The target is 4a-hydroxytetrahydrobiopterin dehydratase from Leptospira: MDPSELERIKKRIPSGWEIVSPEEIPVLEKTFHFTSYRSAVEFVNALAAIAEKMDHHPDLILRYNTVKVEVTTHSKKAITELDLSFVEKTEEVFLAL

The starting binder is a nanobody, numbered sequentially along its chain: QVQLVESGGGLAQAGGSLRLSCAASGRTDSISSNAWFRQPPGKEREFVAAGFWDLDLTYYADSVKGRFTISRDNAKNTVYLQMNSLKPEDTAVYYCAAAAKGRFRGEGYKIYWGQGTQVTVSS

Folding the sequences together gives this model.
């Protein structure tokens, strides 16, 4: 990824999100914490509904009381505007639930 | 700067209906989603319903799905919760909430709360 593009993306993502690059494909990721497993499951279900509406699907890793959200545009092997929009929507869902 | 005012609460019989209203004022054009929460007596506040308006998506807690409907009249800057088939366990103070997005990408969301309206359902 072009270093200047990476810097632009970092300035546009919400707090707590990181850019990781497994196998040279950049991915936005953040881990969300919950007080219970039930709350974490509800967050996963809400994000699944959002993903279907946006036709853009993250990887969701559910553990006891956390959910790790990872999103990228696989067809472009890059972080695109869809990923940035999804990350913002994820933060909105977390506040609303 | 968003202000929310709930109304429409009161006393209902089991099996009855109520409609709650949440009127918004201030920077209402920044609101992207609305939610309803409730706090039953002696319990923690719990999620009831949400509307994510830019996606035309509504989402409900399992306990109210099929009985409650969230909707919005954008011209009136008002969100509603239509509550049908009321049960005694729906007794709670109901709060409306709004998530408002900042003007610039990356600024995140702020959540605004109303003062709450009491709903009491007797058997």
């Amino acid at each position: 990824m072009d270093p200047s593009e990476l810097e632009r993306i970092k300035k546009r993502i919400p707090s707590g999100w990181e850019i990781v690059s497994p196998e040279e494909i950049p991915v936005l990721e953040k881990t969300f914490h919950f007080t219970s497993y039930r709350s974490a499951v509800e967050f996963v279900n809400a994000l699944a509904a959002i993903a279907e509406k946006m036709d853009h699907h993250p990887d969701l890793i559910l553990r006891y009381n956390t959910v790790k959200v990872e999103v990228t545009t696989h067809s472009k092997k890059a972080i695109t505007e869809l990923d940035l929009s999804f990350v913002e929507k994820t933060e909105e869902v977390f506040l609303a639930l | 700067q968003v202000q929310l005012v709930e109304s429409g609460g009161g006393l209902a019989q089991a099996g009855g209906s109520l409609r709650l209203s949440c009127a918004a004022s201030g920077r209402t054009d920044s609101i992207s989603s609305n939610a309803w929460f409730r706090q039953p007596p002696g319990k923690e506040r719990e999620f009831v319903a949400a509307g994510f308006w830019d996606l035309d998506l509504t989402y409900y807690a399992d306990s109210v799905k099929g009985r409650f409907t969230i909707s919005r009249d954008n011209a009136k800057n008002t969100v509603y919760l239509q509550m049908n088939s009321l049960k005694p366990e729906d007794t709670a103070v109901y709060y409306c909430a709004a998530a408002a997005k900042g003007r610039f990408r990356g600024e995140g969301y702020k959540i605004y709360w109303g003062q709450g309206t009491q709903v009491t359902v007797s058997s």

All structures and outcomes described here come from computational prediction of the binding interface, and none was measured.

## Variant 1: A35L/D54E/L55F

In the binder's CDR1, A35 grazed target A96. In CDR2, D54 formed a salt bridge with target K89, and L55 lay against target I50, M54 and K89. Swapping all three was predicted to be severely damaging. No reliable pose emerged, so crowding by the larger side chains was only a possible explanation.

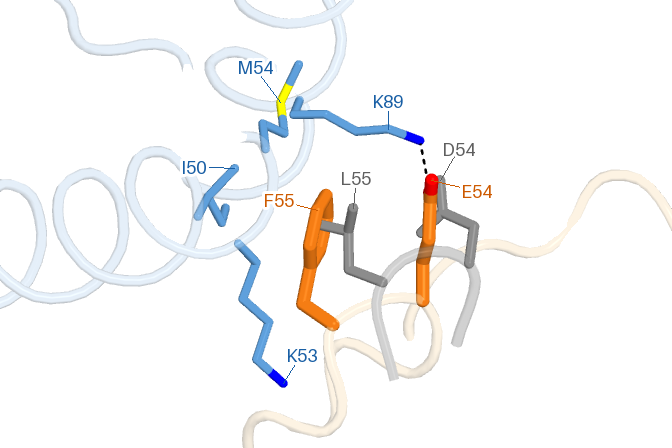
L55F and D54E beside target I50, K53, M54 and K89, with old side chains gray, new ones orange and target residues blue. Throughout, dashed lines are the polar contacts of just the one model drawn; the discussion ignores those that don't recur across predictions.

## Variant 2: D54M/L55H/L57W

These swaps replaced the same salt bridge and leucine, along with L57, which rested on target A49, I50 and K53. The variant ranked far worse and could not be placed with confidence. Losing a charge pair and two aliphatic contacts together may have disrupted CDR2's fit.

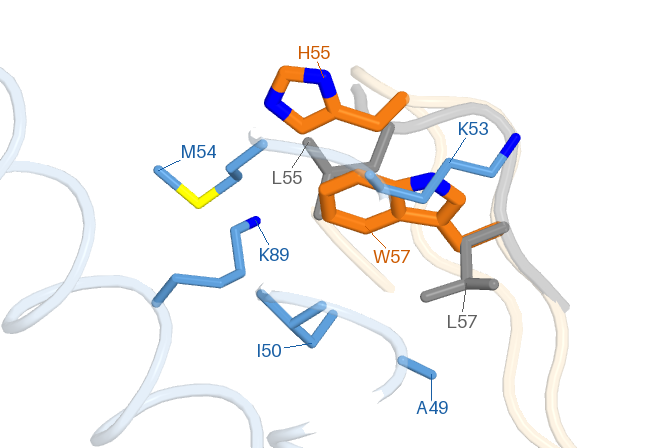
L57W and L55H, laid onto the parent's pose, near target A49, I50, K53, M54 and K89.

## Variant 3: G106R/Y109V/I111R

In CDR3, G106 had no steady partner, Y109 leaned on target E88 and E92, and I111 skimmed target L95. Predicted affinity increased, and this became the parent sequence. R106 reached target K11 and R12, V109 met target E92 and L95, and R111 both touched target L95 and hydrogen-bonded to its backbone. A better hold on that leucine plausibly helped, though no swap was tested alone.

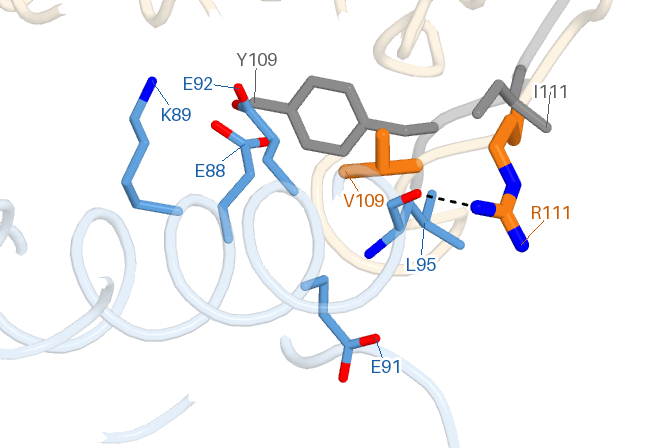
Y109V and I111R beside target E88, K89, E91, E92 and L95.

## Variant 4: L57M/Y59S/R111N

Alongside L57 and R111, this variant changed CDR2's Y59, which hydrogen-bonded to target E42 and covered target N45, A46 and L97. Predicted affinity decreased sharply. Serine kept only a faint touch on target L97, M57 lost target K53, and N111 lacked the backbone bond. The missing tyrosine ring was a likely part of the cost.

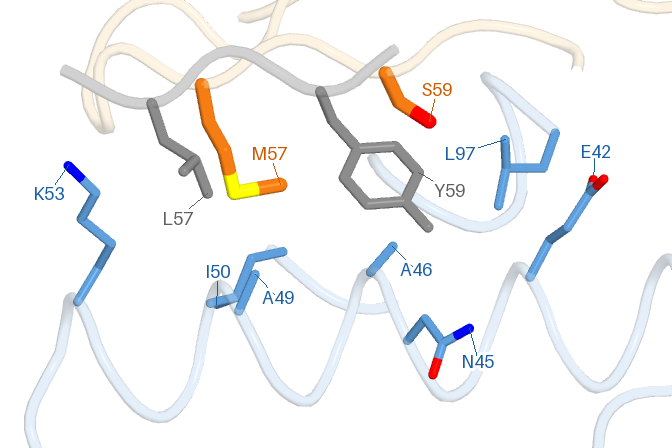
L57M and Y59S with target E42, N45, A46, A49, I50, K53 and L97.

## Variant 5: S33R/L55R/G108N

Binder S33 hydrogen-bonded to target E92, L55 nestled among target I50, K53, M54 and K89, and G108 brushed target P14. The combination ranked far worse, with no dependable pose. An arginine between two target lysines could have been repelled, but the other swaps may also have contributed.

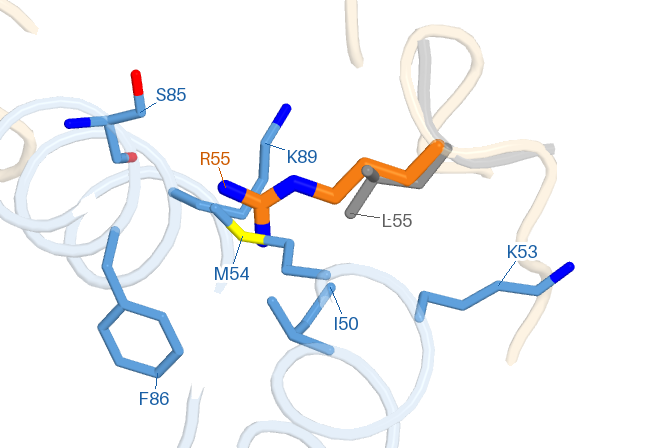
L55R, laid onto the parent's pose, near target I50, K53, M54, S85, F86 and K89.

## Variant 6: K101R/R106K/R111L

In CDR3, K101 paired with target E88, R106 lay along target K11 and R12, and R111 held target L95. The variant ranked worse. K106 kept its neighbors, but R101 lost the salt bridge and L111 the backbone hydrogen bond. Those losses, with thinner contact at target A96 and L97, probably explained the decline.

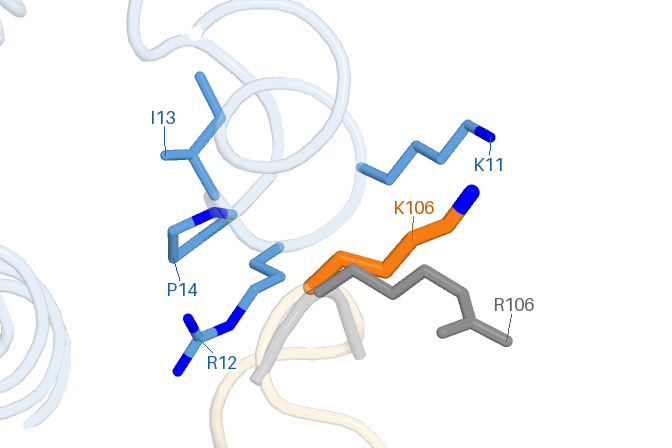
R106K beside target K11, R12, I13 and P14.

## Variant 7: D54S/V109F/R111I

Before these swaps, D54 bridged to target K89, V109 touched target E92 and L95, and R111 bonded to the target backbone. A large decrease in predicted affinity followed. F109 spread onto target E88 and E91, but S54 offered target K89 only a hydrogen bond, and I111 scarcely reached target L95. The added aromatic surface apparently could not make up for the weakened polar anchors.

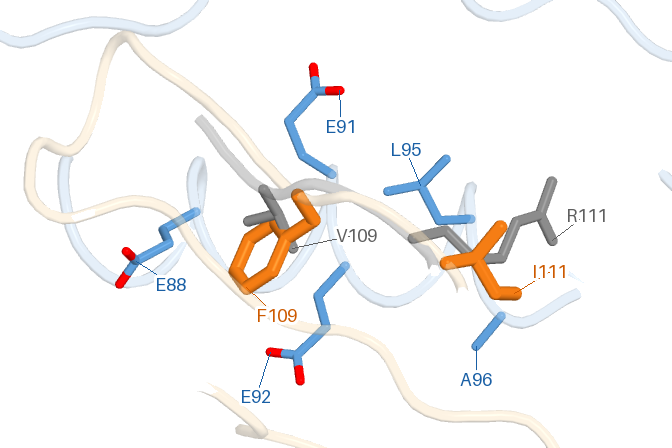
V109F and R111I with target E88, E91, E92, L95 and A96.

## Variant 8: D54I/L55S/R111N

This set replaced the partner of target K89, the leucine beside target I50 and M54, and the arginine on target L95. It was predicted to be highly damaging. The pose was too uncertain to interpret, though giving up charge and hydrophobic bulk together was a plausible cause.

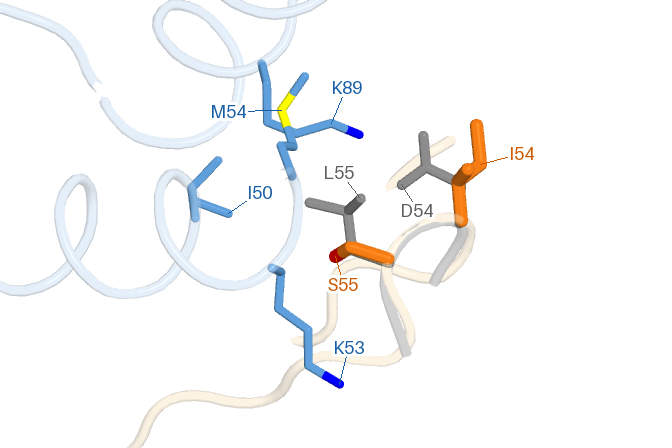
L55S and D54I, laid onto the parent's pose, near target I50, K53, M54 and K89.

## Variant 9: D29S/S32V/R105P

In CDR1, D29 had no lasting contact and S32 hydrogen-bonded to target E92. CDR3's R105 touched target L84 and paired with target E81, but sat near the like charge of target R12. The swaps were predicted to be advantageous and entered the parent sequence. S29 stayed free, V32 rested on target E92, and P105 on target R12. Binder R106 traded its packing for a backbone-to-backbone hydrogen bond with target S15. Relief of repulsion may have helped, though the three effects were not separated.

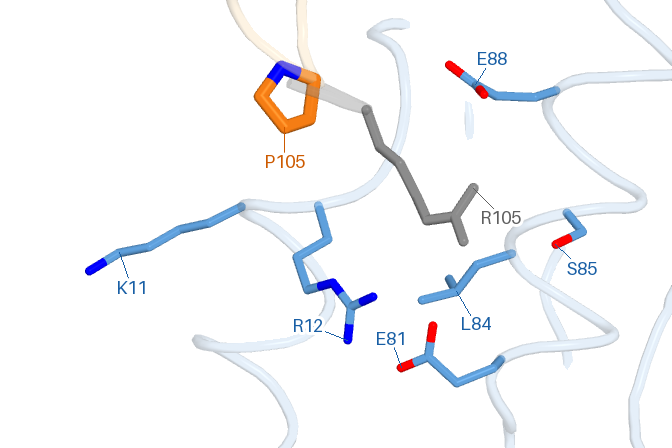
R105P among target K11, R12, E81, L84, S85 and E88.

## Variant 10: A99I

CDR3's A99 made only glancing contact with target L95. With isoleucine there, the design ranked better and became the parent sequence. I99 fitted against target E92, L95 and A96, while framework F47 also gained target A96. The larger nonpolar side chain probably filled space that alanine had left empty.

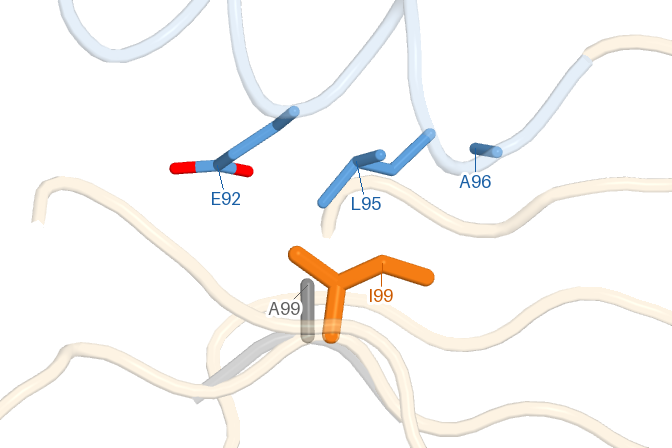
A99I against target E92, L95 and A96.

## Variant 11: L55D

Binder L55 occupied the patch formed by target I50, K53, M54 and K89. Aspartate decreased predicted affinity. It formed a salt bridge with target K89, but binder D54 lost its own. D55 also approached the like charge of target E92 and gave up target K53 and M54. It seemed to sacrifice hydrophobic contact merely to relocate a charge pair.

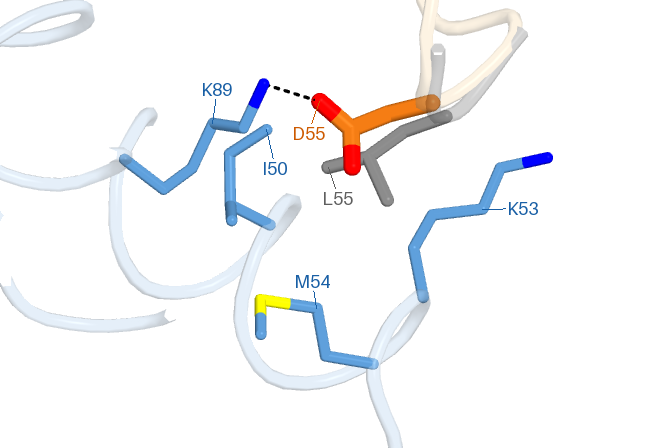
L55D beside target I50, K53, M54 and K89.

## Variant 12: R106G

Binder R106 bonded to target S15, backbone to backbone. Glycine was predicted to be tolerated, with little change in rank, and the parent sequence kept arginine. G106 only hovered by the target stretch from K11 to S15, suggesting that neither the side chain nor that bond mattered much here.

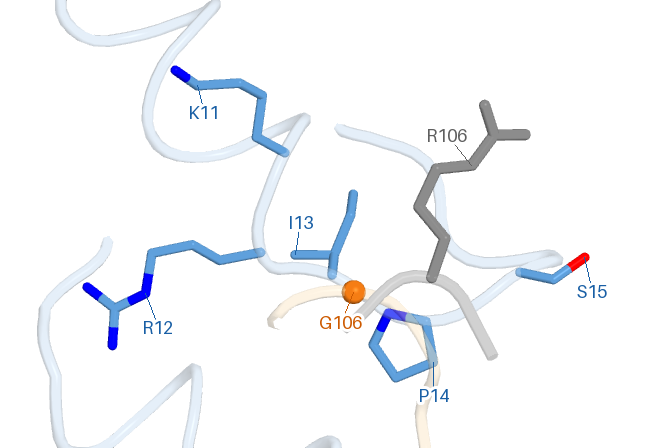
R106G near target K11, R12, I13, P14 and S15.

## Variant 13: F52W

CDR2's F52 sat against target I50, E92, V93 and A96. The tryptophan variant ranked worse. W52 kept the nonpolar partners but lost target E92, and the hydrogen bonds from binder S33 and Y59 disappeared. The larger ring may have nudged its neighbors out of position.

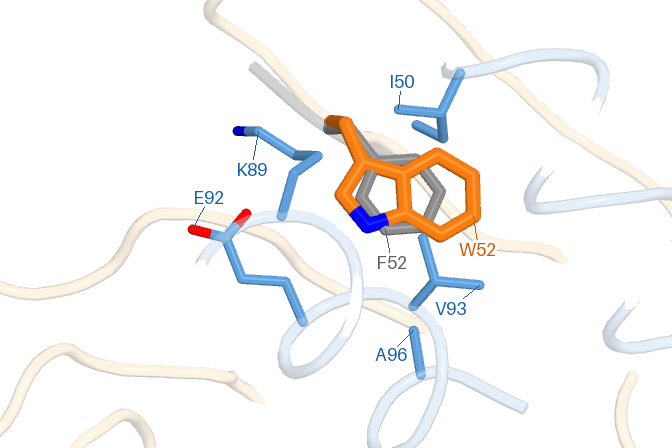
F52W with target I50, K89, E92, V93 and A96.

## Variant 14: L55W

Here tryptophan replaced the leucine lying on target I50, K53, M54 and K89. The swap was predicted to be damaging. W55 retained the lysines and methionine but no longer met target I50. Together with the aspartate result, this suggested that the site suited leucine's shape as well as its hydrophobicity.

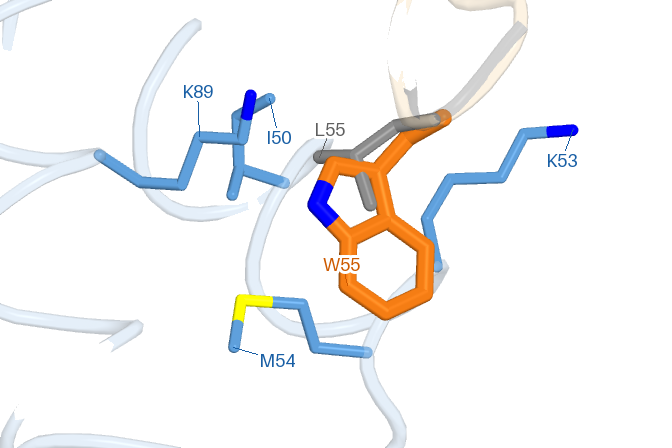
W55 replacing L55 beside target I50, K53, M54 and K89.

## Variant 15: A50I/P105Q/R111I

Binder A50, in CDR2, grazed target A96, while P105 rested on target R12 and R111 gripped target L95. Predicted affinity decreased. The new isoleucine at binder position 50 added no real contact, Q105 hardly met target R12, and I111 could not donate the hydrogen bond. Binder A35, F37 and F47 also lost contact at target A96 or L97, suggesting a looser seat on the target's C-terminus.

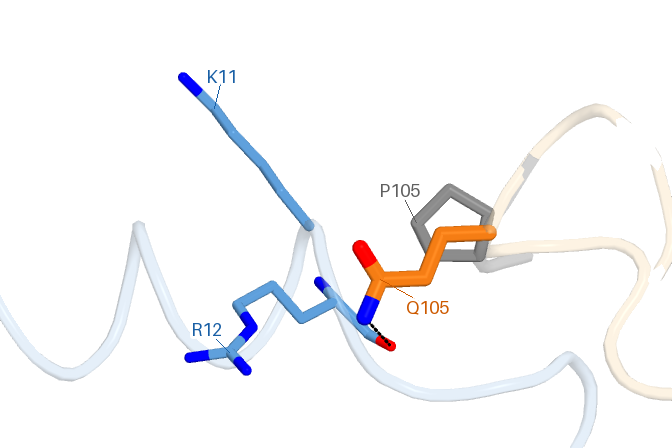
P105Q near target K11 and R12.

## Variant 16: P105L

Binder P105 touched only target R12. Leucine left predicted affinity essentially unchanged and was not carried forward. L105 additionally reached target P14, L84 and E88, and binder R106 moved its backbone bond from target S15 to R12. Binder Y59 lost target E42, however, so gains and losses may have cancelled.

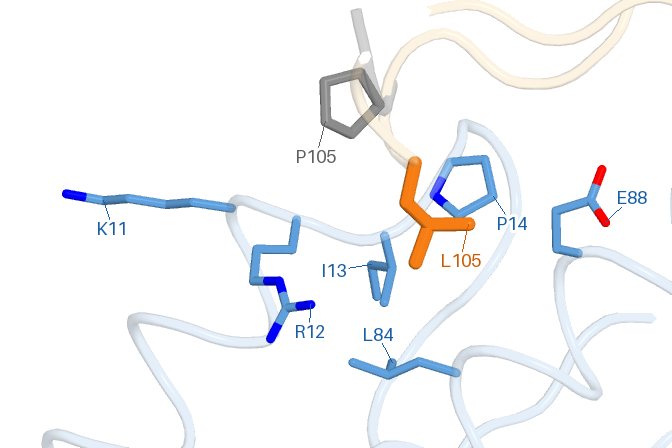
P105L among target K11, R12, I13, P14, L84 and E88.

## Variant 17: F52L/L55W/R111N

Binder F52 spanned target I50, E92, V93 and A96, L55 filled the patch by target M54, and R111 bonded to target L95. The variant ranked far worse. L52 fell short of firm contact with any of its partners, N111 lost the hydrogen bond, and binder F37 and F47 left target A96. W55 kept leucine's partners and added a backbone bond to target K53, which apparently could not offset a poorly filled center.

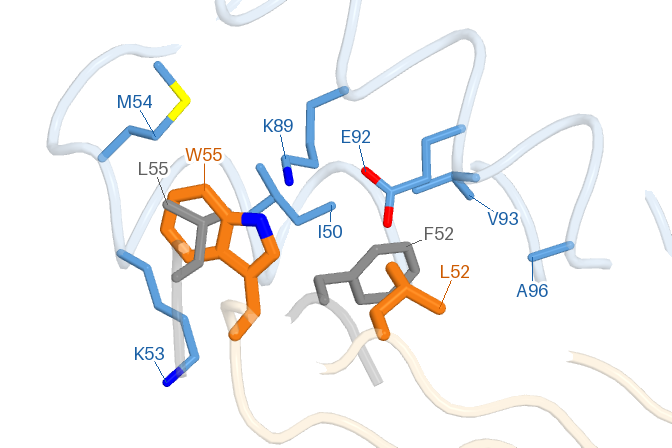
L55W and F52L with target I50, K53, M54, K89, E92, V93 and A96.

## What the predictions favor

The best design was variant 10, carrying D29S/S32V/A99I/R105P/G106R/Y109V/I111R. It ranked far better than the start and had a confidently predicted interface.

Its sequence was: QVQLVESGGGLAQAGGSLRLSCAASGRTSSIVSNAWFRQPPGKEREFVAAGFWDLDLTYYADSVKGRFTISRDNAKNTVYLQMNSLKPEDTAVYYCAAIAKGRFPREGVKRYWGQGTQVTVSS

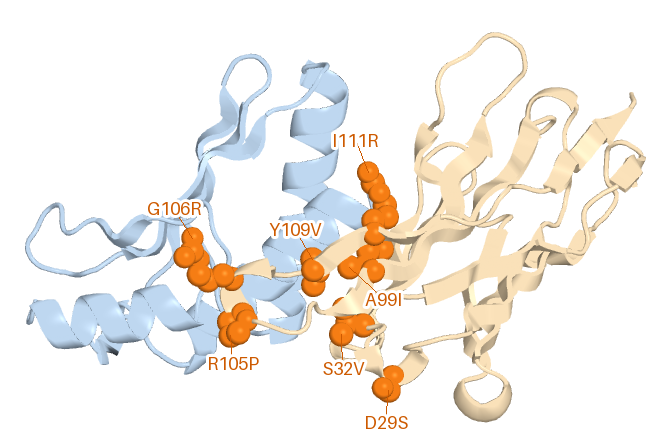
The whole final complex, with the target pale blue, the binder pale orange and side chains that differ from the start as orange spheres.

The predictions favored close nonpolar cover of the target's C-terminal residues. Binder F37 and F47 lay over target A96 and L97, V109 met target L95, and I99, the only improvement isolated in a single swap, reached target E92, L95 and A96. In CDR2, they favored phenylalanine at 52 and leucine at 55 around target I50, with L57 and Y59 continuing along that helix.

Polar anchors bordered this core: binder D54 to target K89, S33 to target E92, Y59 to target E42, and R111 to the backbone of target L95. Every variant replacing one of these ranked worse, although always in company with other swaps.

Binder positions 105 and 106 were more forgiving, accepting proline or leucine and arginine or glycine, respectively. The changes to avoid were tryptophan at 52 or 55, aspartate at 55 and, less certainly, a positive charge at 105 beside target R12.